The target is a DUF1937 family protein from Paracoccaceae.

Target sequence: PERVAKHAAGLVYVSAPYLEKVQIRGAWRFERSVGCSTEASRERLRLAACGVTTVCPAVDMAEMAHARAALHREDEAPDPLDAAYWRAWSNPLLSAARLIAVPAIPGWDSCALVWRDLRFALTYNLPVHVYGGLE

Starting nanobody, numbered sequentially along the chain: EVQLVESGGGLVQAGGSLRLFCAASGFTLSNYFMAWLRQAPGKRREWVALINSNGKTDYADSVKDRFTISRDNAKNTVSLQMNSLKPEDTAIYFCARIGTSSGVLWGQGTQVTVSS

Predicted structure:
Amino acid sequence: PERVAKHAAGLVYVSAPYLEKVQIRGAWRFERSVGCSTEASRERLRLAACGVTTVCPAVDMAEMAHARAALHREDEAPDPLDAAYWRAWSNPLLSAARLIAVPAIPGWDSCALVWRDLRFALTYNLPVHVYGGLE
Amino acid sequence: EVQLVESGGGLVQAGGSLRLFCAASGFTLSNYFMAWLRQAPGKRREWVALINSNGKTDYADSVKDRFTISRDNAKNTVSLQMNSLKPEDTAIYFCARIGTSSGVLWGQGTQVTVSS
Repeated sequence: PERVAKHAAGLVYVSAPYLEKVQIRGAWRFERSVGCSTEASRERLRLAACGVTTVCPAVDMAEMAHARAALHREDEAPDPLDAAYWRAWSNPLLSAARLIAVPAIPGWDSCALVWRDLRFALTYNLPVHVYGGLE
Repeated sequence: EVQLVESGGGLVQAGGSLRLFCAASGFTLSNYFMAWLRQAPGKRREWVALINSNGKTDYADSVKDRFTISRDNAKNTVSLQMNSLKPEDTAIYFCARIGTSSGVLWGQGTQVTVSS
């Protein structure tokens, strides 16, 4: 987190796994979504403790999915597992990012949305920092 | 001391093949997310292929089914096999390491020129 803070000069986008971690056999699971959101929020808190302001689509997606489930409005909201929808929804946040922070949460390097964020960063020469894992 | 060095570039006729290599020193390459990118004259750098530490791969649509990224752990290298080359594949090709808190490590690049 300290190295992220050292390089942060604007909006930091936290790229954390979600879709692959919140399902069993293609079925979205509330308890896994809560766990995933909590894990990502802990990493955001570590960055906040270093003075870093972040956005994290995985947390926002989880909160919207939890509201959908609580309101029983499956027909009025996107499927929590709809990757294309979440890519489009998060595009403005990704486009505004000055740095991509990737906490080394298990599964980060196999998550489709994290791969999308990395491809964007490599294409536009956006700084990428993976922290809490290999040096 | 930590660096990436690309090799294998050159001049090839359209329809031909080339294999690029990226040698890592100062770290164990197989522990990291690795990428190939390219930059054609007057154009923005674009990603070409990705490979994660578990061997899962992805490719840009423009090179899918023609290019193959692979890793040789014994030689501490990642390579890019390029088949059915087209003039629009002409570019400087770069190797990159992703996965540390220090950011992305880039190689110096190797030139690939595909003549028609």

All structures and outcomes described here come from a structural model, and none has been verified by experiment.

The first mutant, Asn52Leu/Ser53Arg/Ile98Val, sends computed binding sharply down, and the model cannot place it reliably. In the starting binder, Asn52 and Ser53 of CDR2 hydrogen-bond to the backbone and side chain, respectively, of target Asp109, while Ile98 of CDR3 rests against target Leu122. Leucine cannot form the first bond, arginine is far longer than serine, and valine shortens a hydrophobic contact. Any of these could contribute, and the starting design remains the running best.

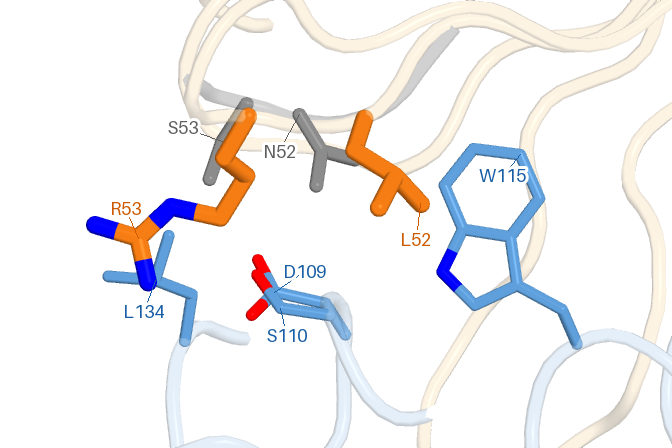
Asn52Leu and Ser53Arg, overlaid on the earlier pose near target Asp109, Ser110 and Trp115, with old side chains in gray, new ones in orange and target residues in blue. These views use one predicted model apiece and draw its polar contacts as dashes; some don't hold up in repeat predictions, and the text doesn't count them.

With Asp58Gln/Gly99Lys/Ser101Glu, the modelled interaction gets much weaker and the binding geometry becomes uncertain. Glutamine lacks the charge with which binder Asp58 forms a salt bridge to target Arg119. Lysine adds a long chain where Gly99 only grazes target Val130, and glutamate replaces a serine that hydrogen-bonds to target Arg3. The three effects cannot be separated.

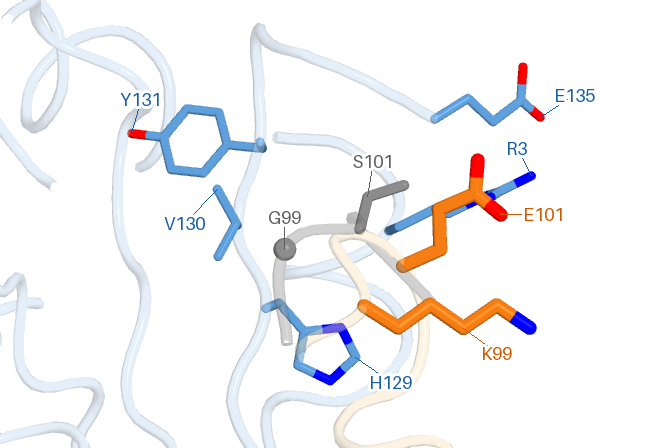
Ser101Glu and Gly99Lys, overlaid on the earlier pose beside target Arg3, His129, Val130 and Tyr131.

The modelled interface deteriorates greatly with Leu50Trp/Thr100Leu/Val104Tyr, leaving no dependable placement. Binder Leu50 lies against Trp115 and Arg119 of a target helix, Val104 meets target Leu122 and Val128, and Thr100 pairs backbone to backbone with target Val130. Each replacement is larger than the original, so crowding is a plausible cause.

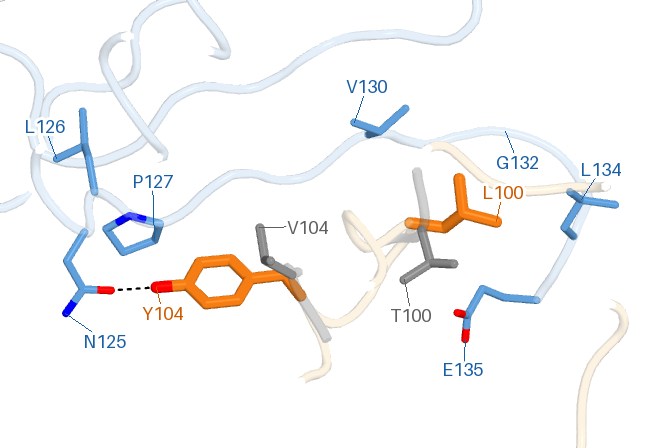
Thr100Leu and Val104Tyr, with target Pro127, Val130, Leu134 and Glu135.

Phe33Tyr/Gly103His also lowers computed binding steeply, with no settled arrangement of the chains. Phe33 of CDR1 sits among target Trp108, Asp109, Trp115 and Leu118, a largely hydrophobic site that may not accommodate an added hydroxyl. Histidine introduces a ring where binder Gly103 skims target Val128 and His129.

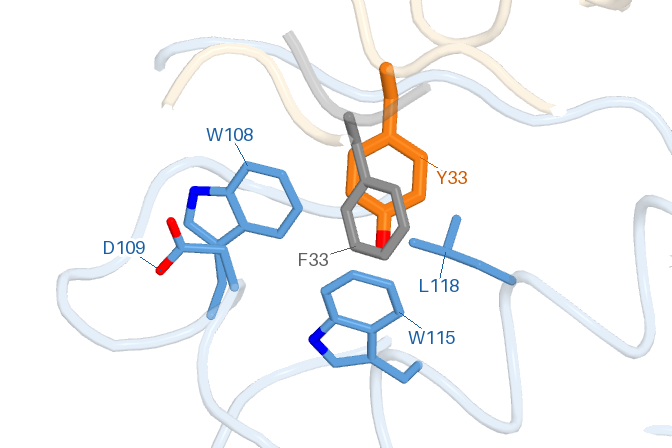
Phe33Tyr among target Trp108, Asp109, Trp115 and Leu118.

For Phe33Met/Ser101Glu/Ser102Glu, the modelled interaction gets stronger, and this mutant becomes the running best. Binder Met33 keeps the contacts with target Asp109, Trp115 and Leu118 but leaves Trp108. Binder Glu101 retains its backbone bonds to target His129 and Val130 and now hydrogen-bonds to the backbone of target Arg3 and Val4. At binder position 102, a salt bridge replaces the hydrogen bond to Arg3. Acidic side chains should suit this arginine and the start of its helix, although no replacement is tested alone. Ser101Glu is evidently tolerated here, which points to its partners in the second mutant as the likelier problem.

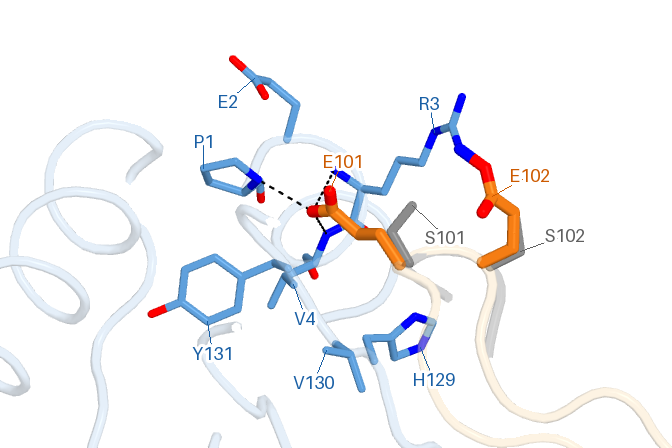
Ser101Glu and Ser102Glu beside target Pro1, Arg3, Val4 and Tyr131.

Relative to this new running best, Lys56Arg/Gly99Pro/Gly103Ile brings a large fall in computed binding. Binder Arg56 still touches target Trp115 but loses the lysine's hydrogen bond to the backbone of target Ser110. Pro99 presses against target His129 and Val130, whereas Ile103 finds no lasting partner. The binder shifts, and its Met33 and Asn52 lose their close fit against target Asp109, suggesting that replacing the CDR3 glycines can disturb distant contacts.

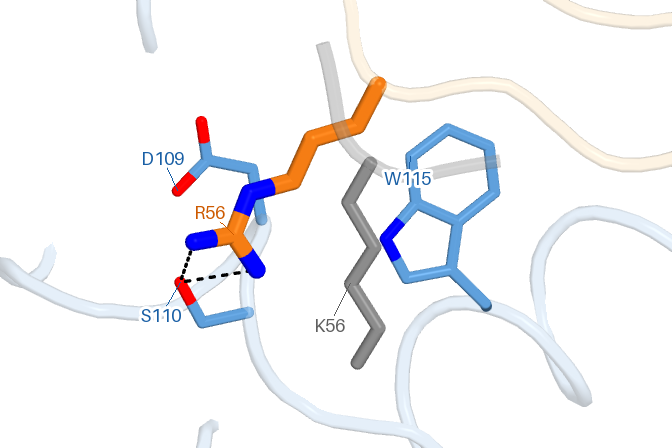
Lys56Arg near target Asp109, Ser110 and Trp115.

Asn52Lys/Asp58Ile/Glu102Asn makes the modelled interaction far weaker, and the complex can no longer be predicted with confidence. The binder gives up the acids that pair with target Arg119 and Arg3, along with the short amide that bonds to target Asp109 and Ser110. Lysine might seem a match for Asp109, but it is probably too long to reproduce the asparagine's bond to the backbone.

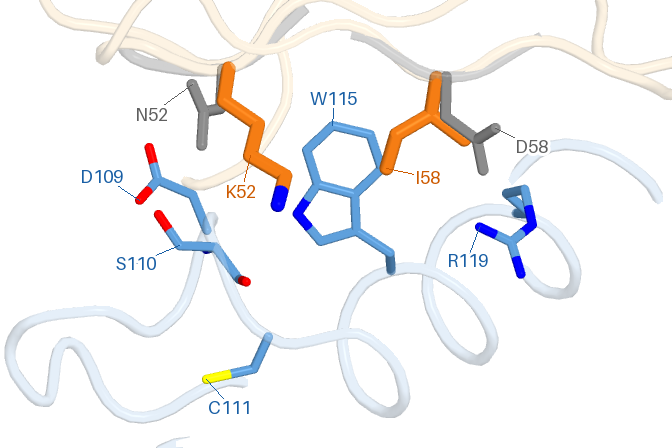
Asn52Lys and Asp58Ile, overlaid on the earlier pose with target Asp109, Ser110, Trp115 and Arg119.

Under Asn52Leu/Asp58Asn/Gly103Leu, the modelled interface deteriorates severely and the binder's position is unresolved. The replacements at binder positions 52 and 58 roughly preserve size, but remove the hydrogen bonding to the target's Asp109 loop and the charge facing its Arg119. Shape alone may be insufficient there, though the added bulk at position 103 could also be responsible.

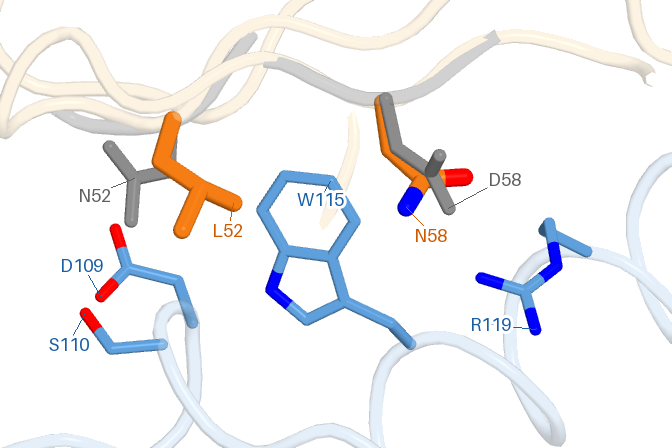
Asn52Leu and Asp58Asn, overlaid on the earlier pose near target Asp109, Trp115 and Arg119.

Computed binding goes down heavily for Asn52Arg/Ser53Phe, which yields no trustworthy complex. Both replacements put large side chains where small polar ones hydrogen-bond to target Asp109. This part of CDR2 probably approaches the target loop too closely to accept them.

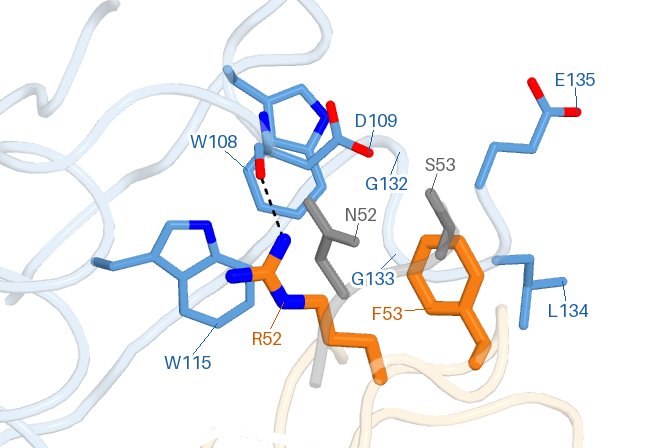
Asn52Arg and Ser53Phe, with target Trp108, Asp109, Trp115 and Leu134.

Met33Val/Leu50Pro/Lys56Gly leaves computed binding about the same and is not carried forward. Binder Val33 touches target Trp108 and Trp115, giving up Asp109 and Leu118. Pro50 keeps the contact with Trp115, while Gly56 loses both that contact and the bond to target Ser110. The binder's framework Trp47 gains contacts with target Trp115 and Leu118, which may compensate for the smaller side chains.

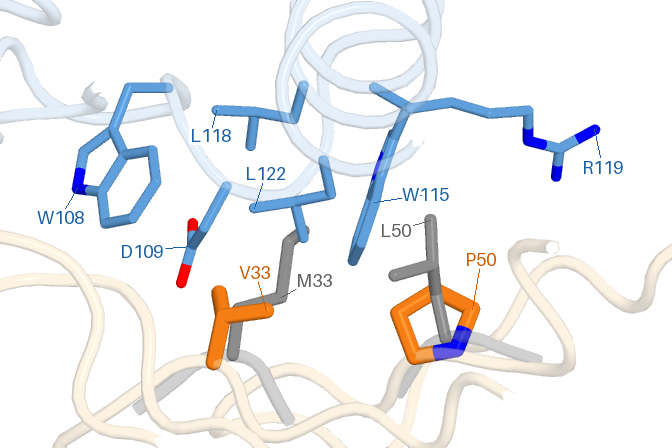
Met33Val and Leu50Pro facing target Trp108, Trp115, Leu118 and Arg119.

The modelled interaction gets much weaker with Asn52Gly/Gly99Arg, and no reliable binding mode emerges. Glycine removes the binder side chain that engages target Asp109, Ser110 and Trp115. Arginine adds bulk and charge near target Trp108 and Val130, where there may be little room for either.

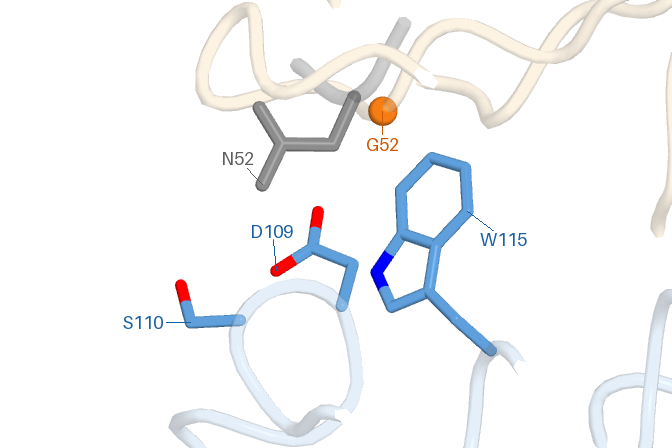
Asn52Gly beside target Asp109, Ser110 and Trp115.

Thr57Ile/Gly99Phe/Glu102Tyr causes a large deterioration of the modelled interface. Binder Phe99 reaches target Leu118, Leu122 and Val128, but the binder moves and its Met33 loses target Asp109 and Leu118. Tyr102 only brushes target Arg3, without the salt bridge, and Ile57 loses the threonine's marginal contact with target Trp115. The new hydrophobic contacts appear not to repay those lost.

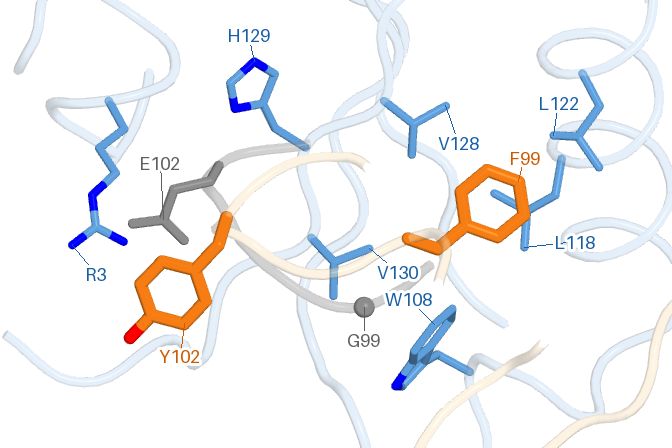
Gly99Phe and Glu102Tyr, with target Arg3, Leu118, Leu122 and Val128.

Ser53Tyr/Lys56Ile/Asp58Trp drives computed binding far down, leaving the binder's orientation in doubt. The original CDR2 side chains make polar contacts with target Asp109, Ser110 and Arg119, respectively. Their replacements are aromatic or aliphatic, and lost polar pairing, crowding by the rings, or both could explain the result.

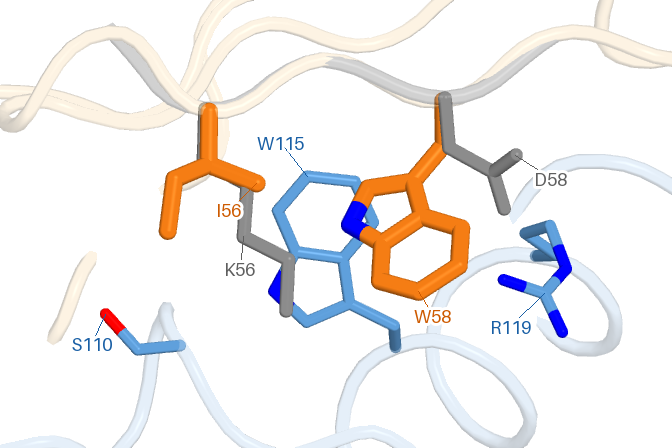
Asp58Trp and Lys56Ile, overlaid on the earlier pose beside target Ser110, Trp115 and Arg119.

With Leu50His/Glu101Pro/Glu102Phe, the modelled interaction is much weaker and no well-defined complex is obtained. Proline has no backbone NH and restricts the chain, so it probably disrupts the pairing of binder position 101 with target His129 and Val130. Phenylalanine cannot keep the salt bridge to target Arg3, and histidine brings a polar ring to the leucine's place against target Trp115.

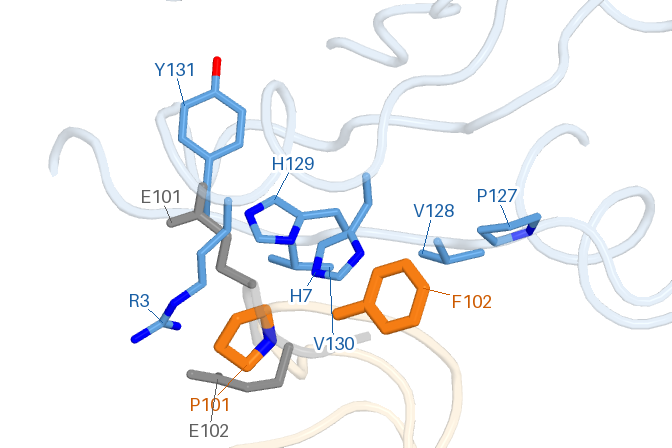
Glu101Pro and Glu102Phe near target Arg3, His129, Val130 and Tyr131.

For Asn52Gln/Thr100Trp/Gly103Ser, computed binding drops greatly and the placement is unreliable. Glutamine keeps the binder's amide but extends it, perhaps beyond the right distance from target Asp109. Tryptophan adds a large ring where CDR3 pairs with target Val130, and serine limits the backbone freedom at position 103. The two modest changes cannot be judged apart from the large one.

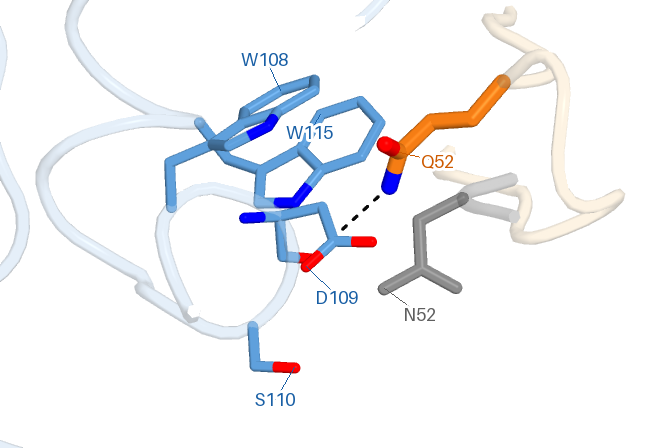
Asn52Gln, with target Trp108, Asp109, Ser110 and Trp115.

The modelled interface improves with Asp58Glu/Thr100Ser, and both replacements enter the running best. Binder Glu58 keeps the salt bridge to target Arg119 and the contact with Trp115, and its longer chain also lies against the arginine. Ser100 preserves the backbone bond to target Val130 and adds a hydrogen bond to target Glu135. Binder Gly103 gains a backbone bond to target His129, although Glu101 loses its bond to target Val4. Either replacement may help by refining the fit while keeping the original chemistry.

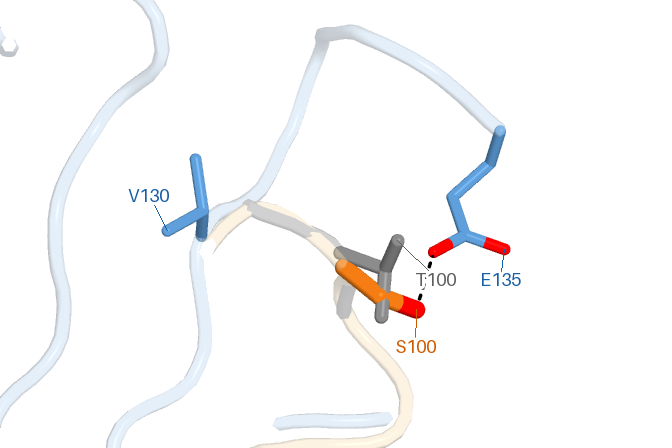
Thr100Ser beside target Val130 and Glu135.

Computed binding goes up with Met34Phe/Ser53Gly/Lys56Leu, which becomes the running best. Binder Leu56 trades the hydrogen bond to target Ser110 for nonpolar contact with that residue and remains against target Trp115, a suitable neighbour for leucine. Gly53 gives up the bond to target Asp109, which is therefore dispensable here. Phe34 has no persistent target contact, and binder Arg45 and Asn52 lose hydrogen bonds to target Asn125 and Ser110, respectively. The contacts do not clearly account for the gain.

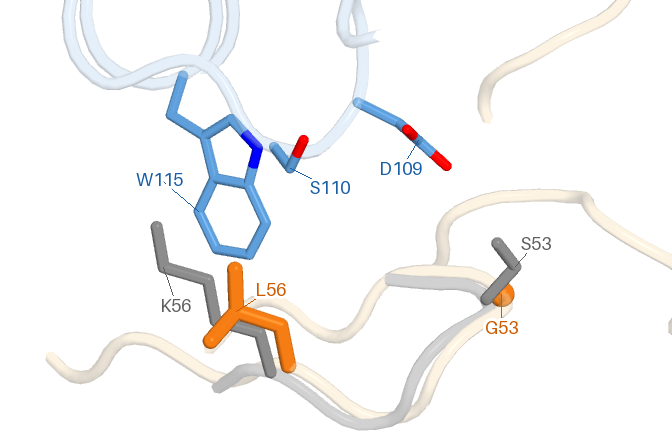
Lys56Leu and Ser53Gly near target Asp109, Ser110 and Trp115.

Thr28Ser/Asn54Gly/Glu101Ser leaves the modelled interaction essentially unchanged and is not retained. Binder positions 28 and 54 make no sustained target contact before or after. Ser101 loses the glutamate's contact with target Tyr131 but hydrogen-bonds to target Arg3 and Glu135, and keeps the backbone bonds to His129 and Val130. The backbone at this position seems to matter more than the charge.

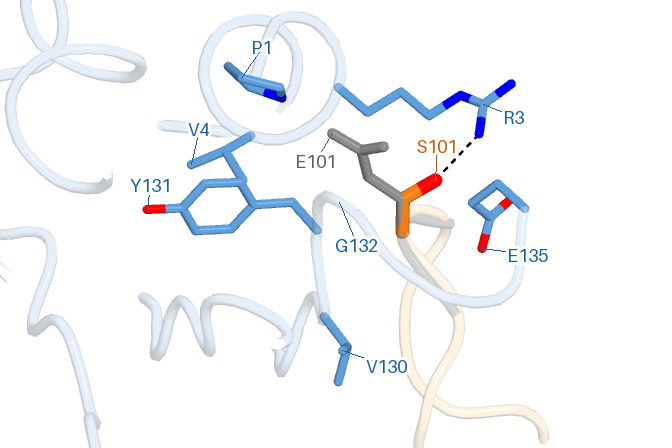
Glu101Ser, with target Arg3, Val130, Tyr131 and Glu135.

The best design overall carries Phe33Met/Met34Phe/Ser53Gly/Lys56Leu/Asp58Glu/Thr100Ser/Ser101Glu/Ser102Glu. Its computed binding is far stronger than that of the starting nanobody, and its interface is predicted with confidence.

Final sequence: EVQLVESGGGLVQAGGSLRLFCAASGFTLSNYMFAWLRQAPGKRREWVALINGNGLTEYADSVKDRFTISRDNAKNTVSLQMNSLKPEDTAIYFCARIGSEEGVLWGQGTQVTVSS

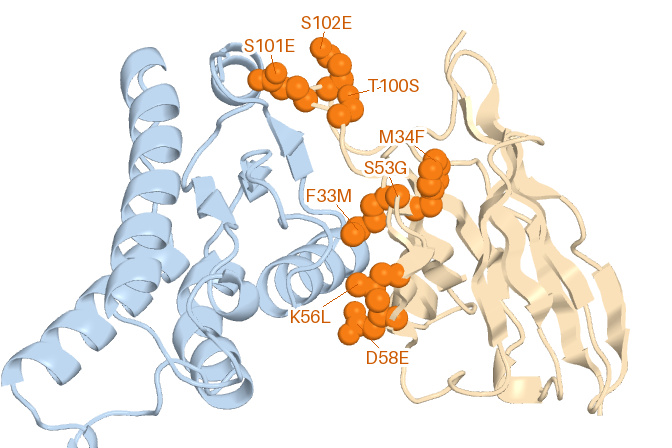
The whole final complex, with the target in pale blue, the binder in pale orange and side chains that differ from the start as orange spheres.

The predictions favor a binder that covers the target helix bearing Trp115, Leu118 and Leu122 with hydrophobic side chains. Medium-sized ones serve at binder positions 33, 50, 56, 98 and 104, supported by framework Leu37, Trp47 and Trp106. They also favor acids opposite the target's arginines, with Glu58 at Arg119 and Glu102 at Arg3. Binder Asn52 holds the backbone of target Asp109, best accompanied by serine or glycine at 53. CDR3 pairs through its backbone with target His129 and Val130, with a small residue at 100, glutamate or serine at 101, and glycines at 99 and 103.

The modelled results argue against replacing binder Asn52, Gly99 or Gly103, removing the acid at 58 or 102, placing proline at 101, or adding bulk at 50, 53, 100 or 104. Because every mutant combines replacements, these preferences are inferences, best supported where the same position recurs in several mutants.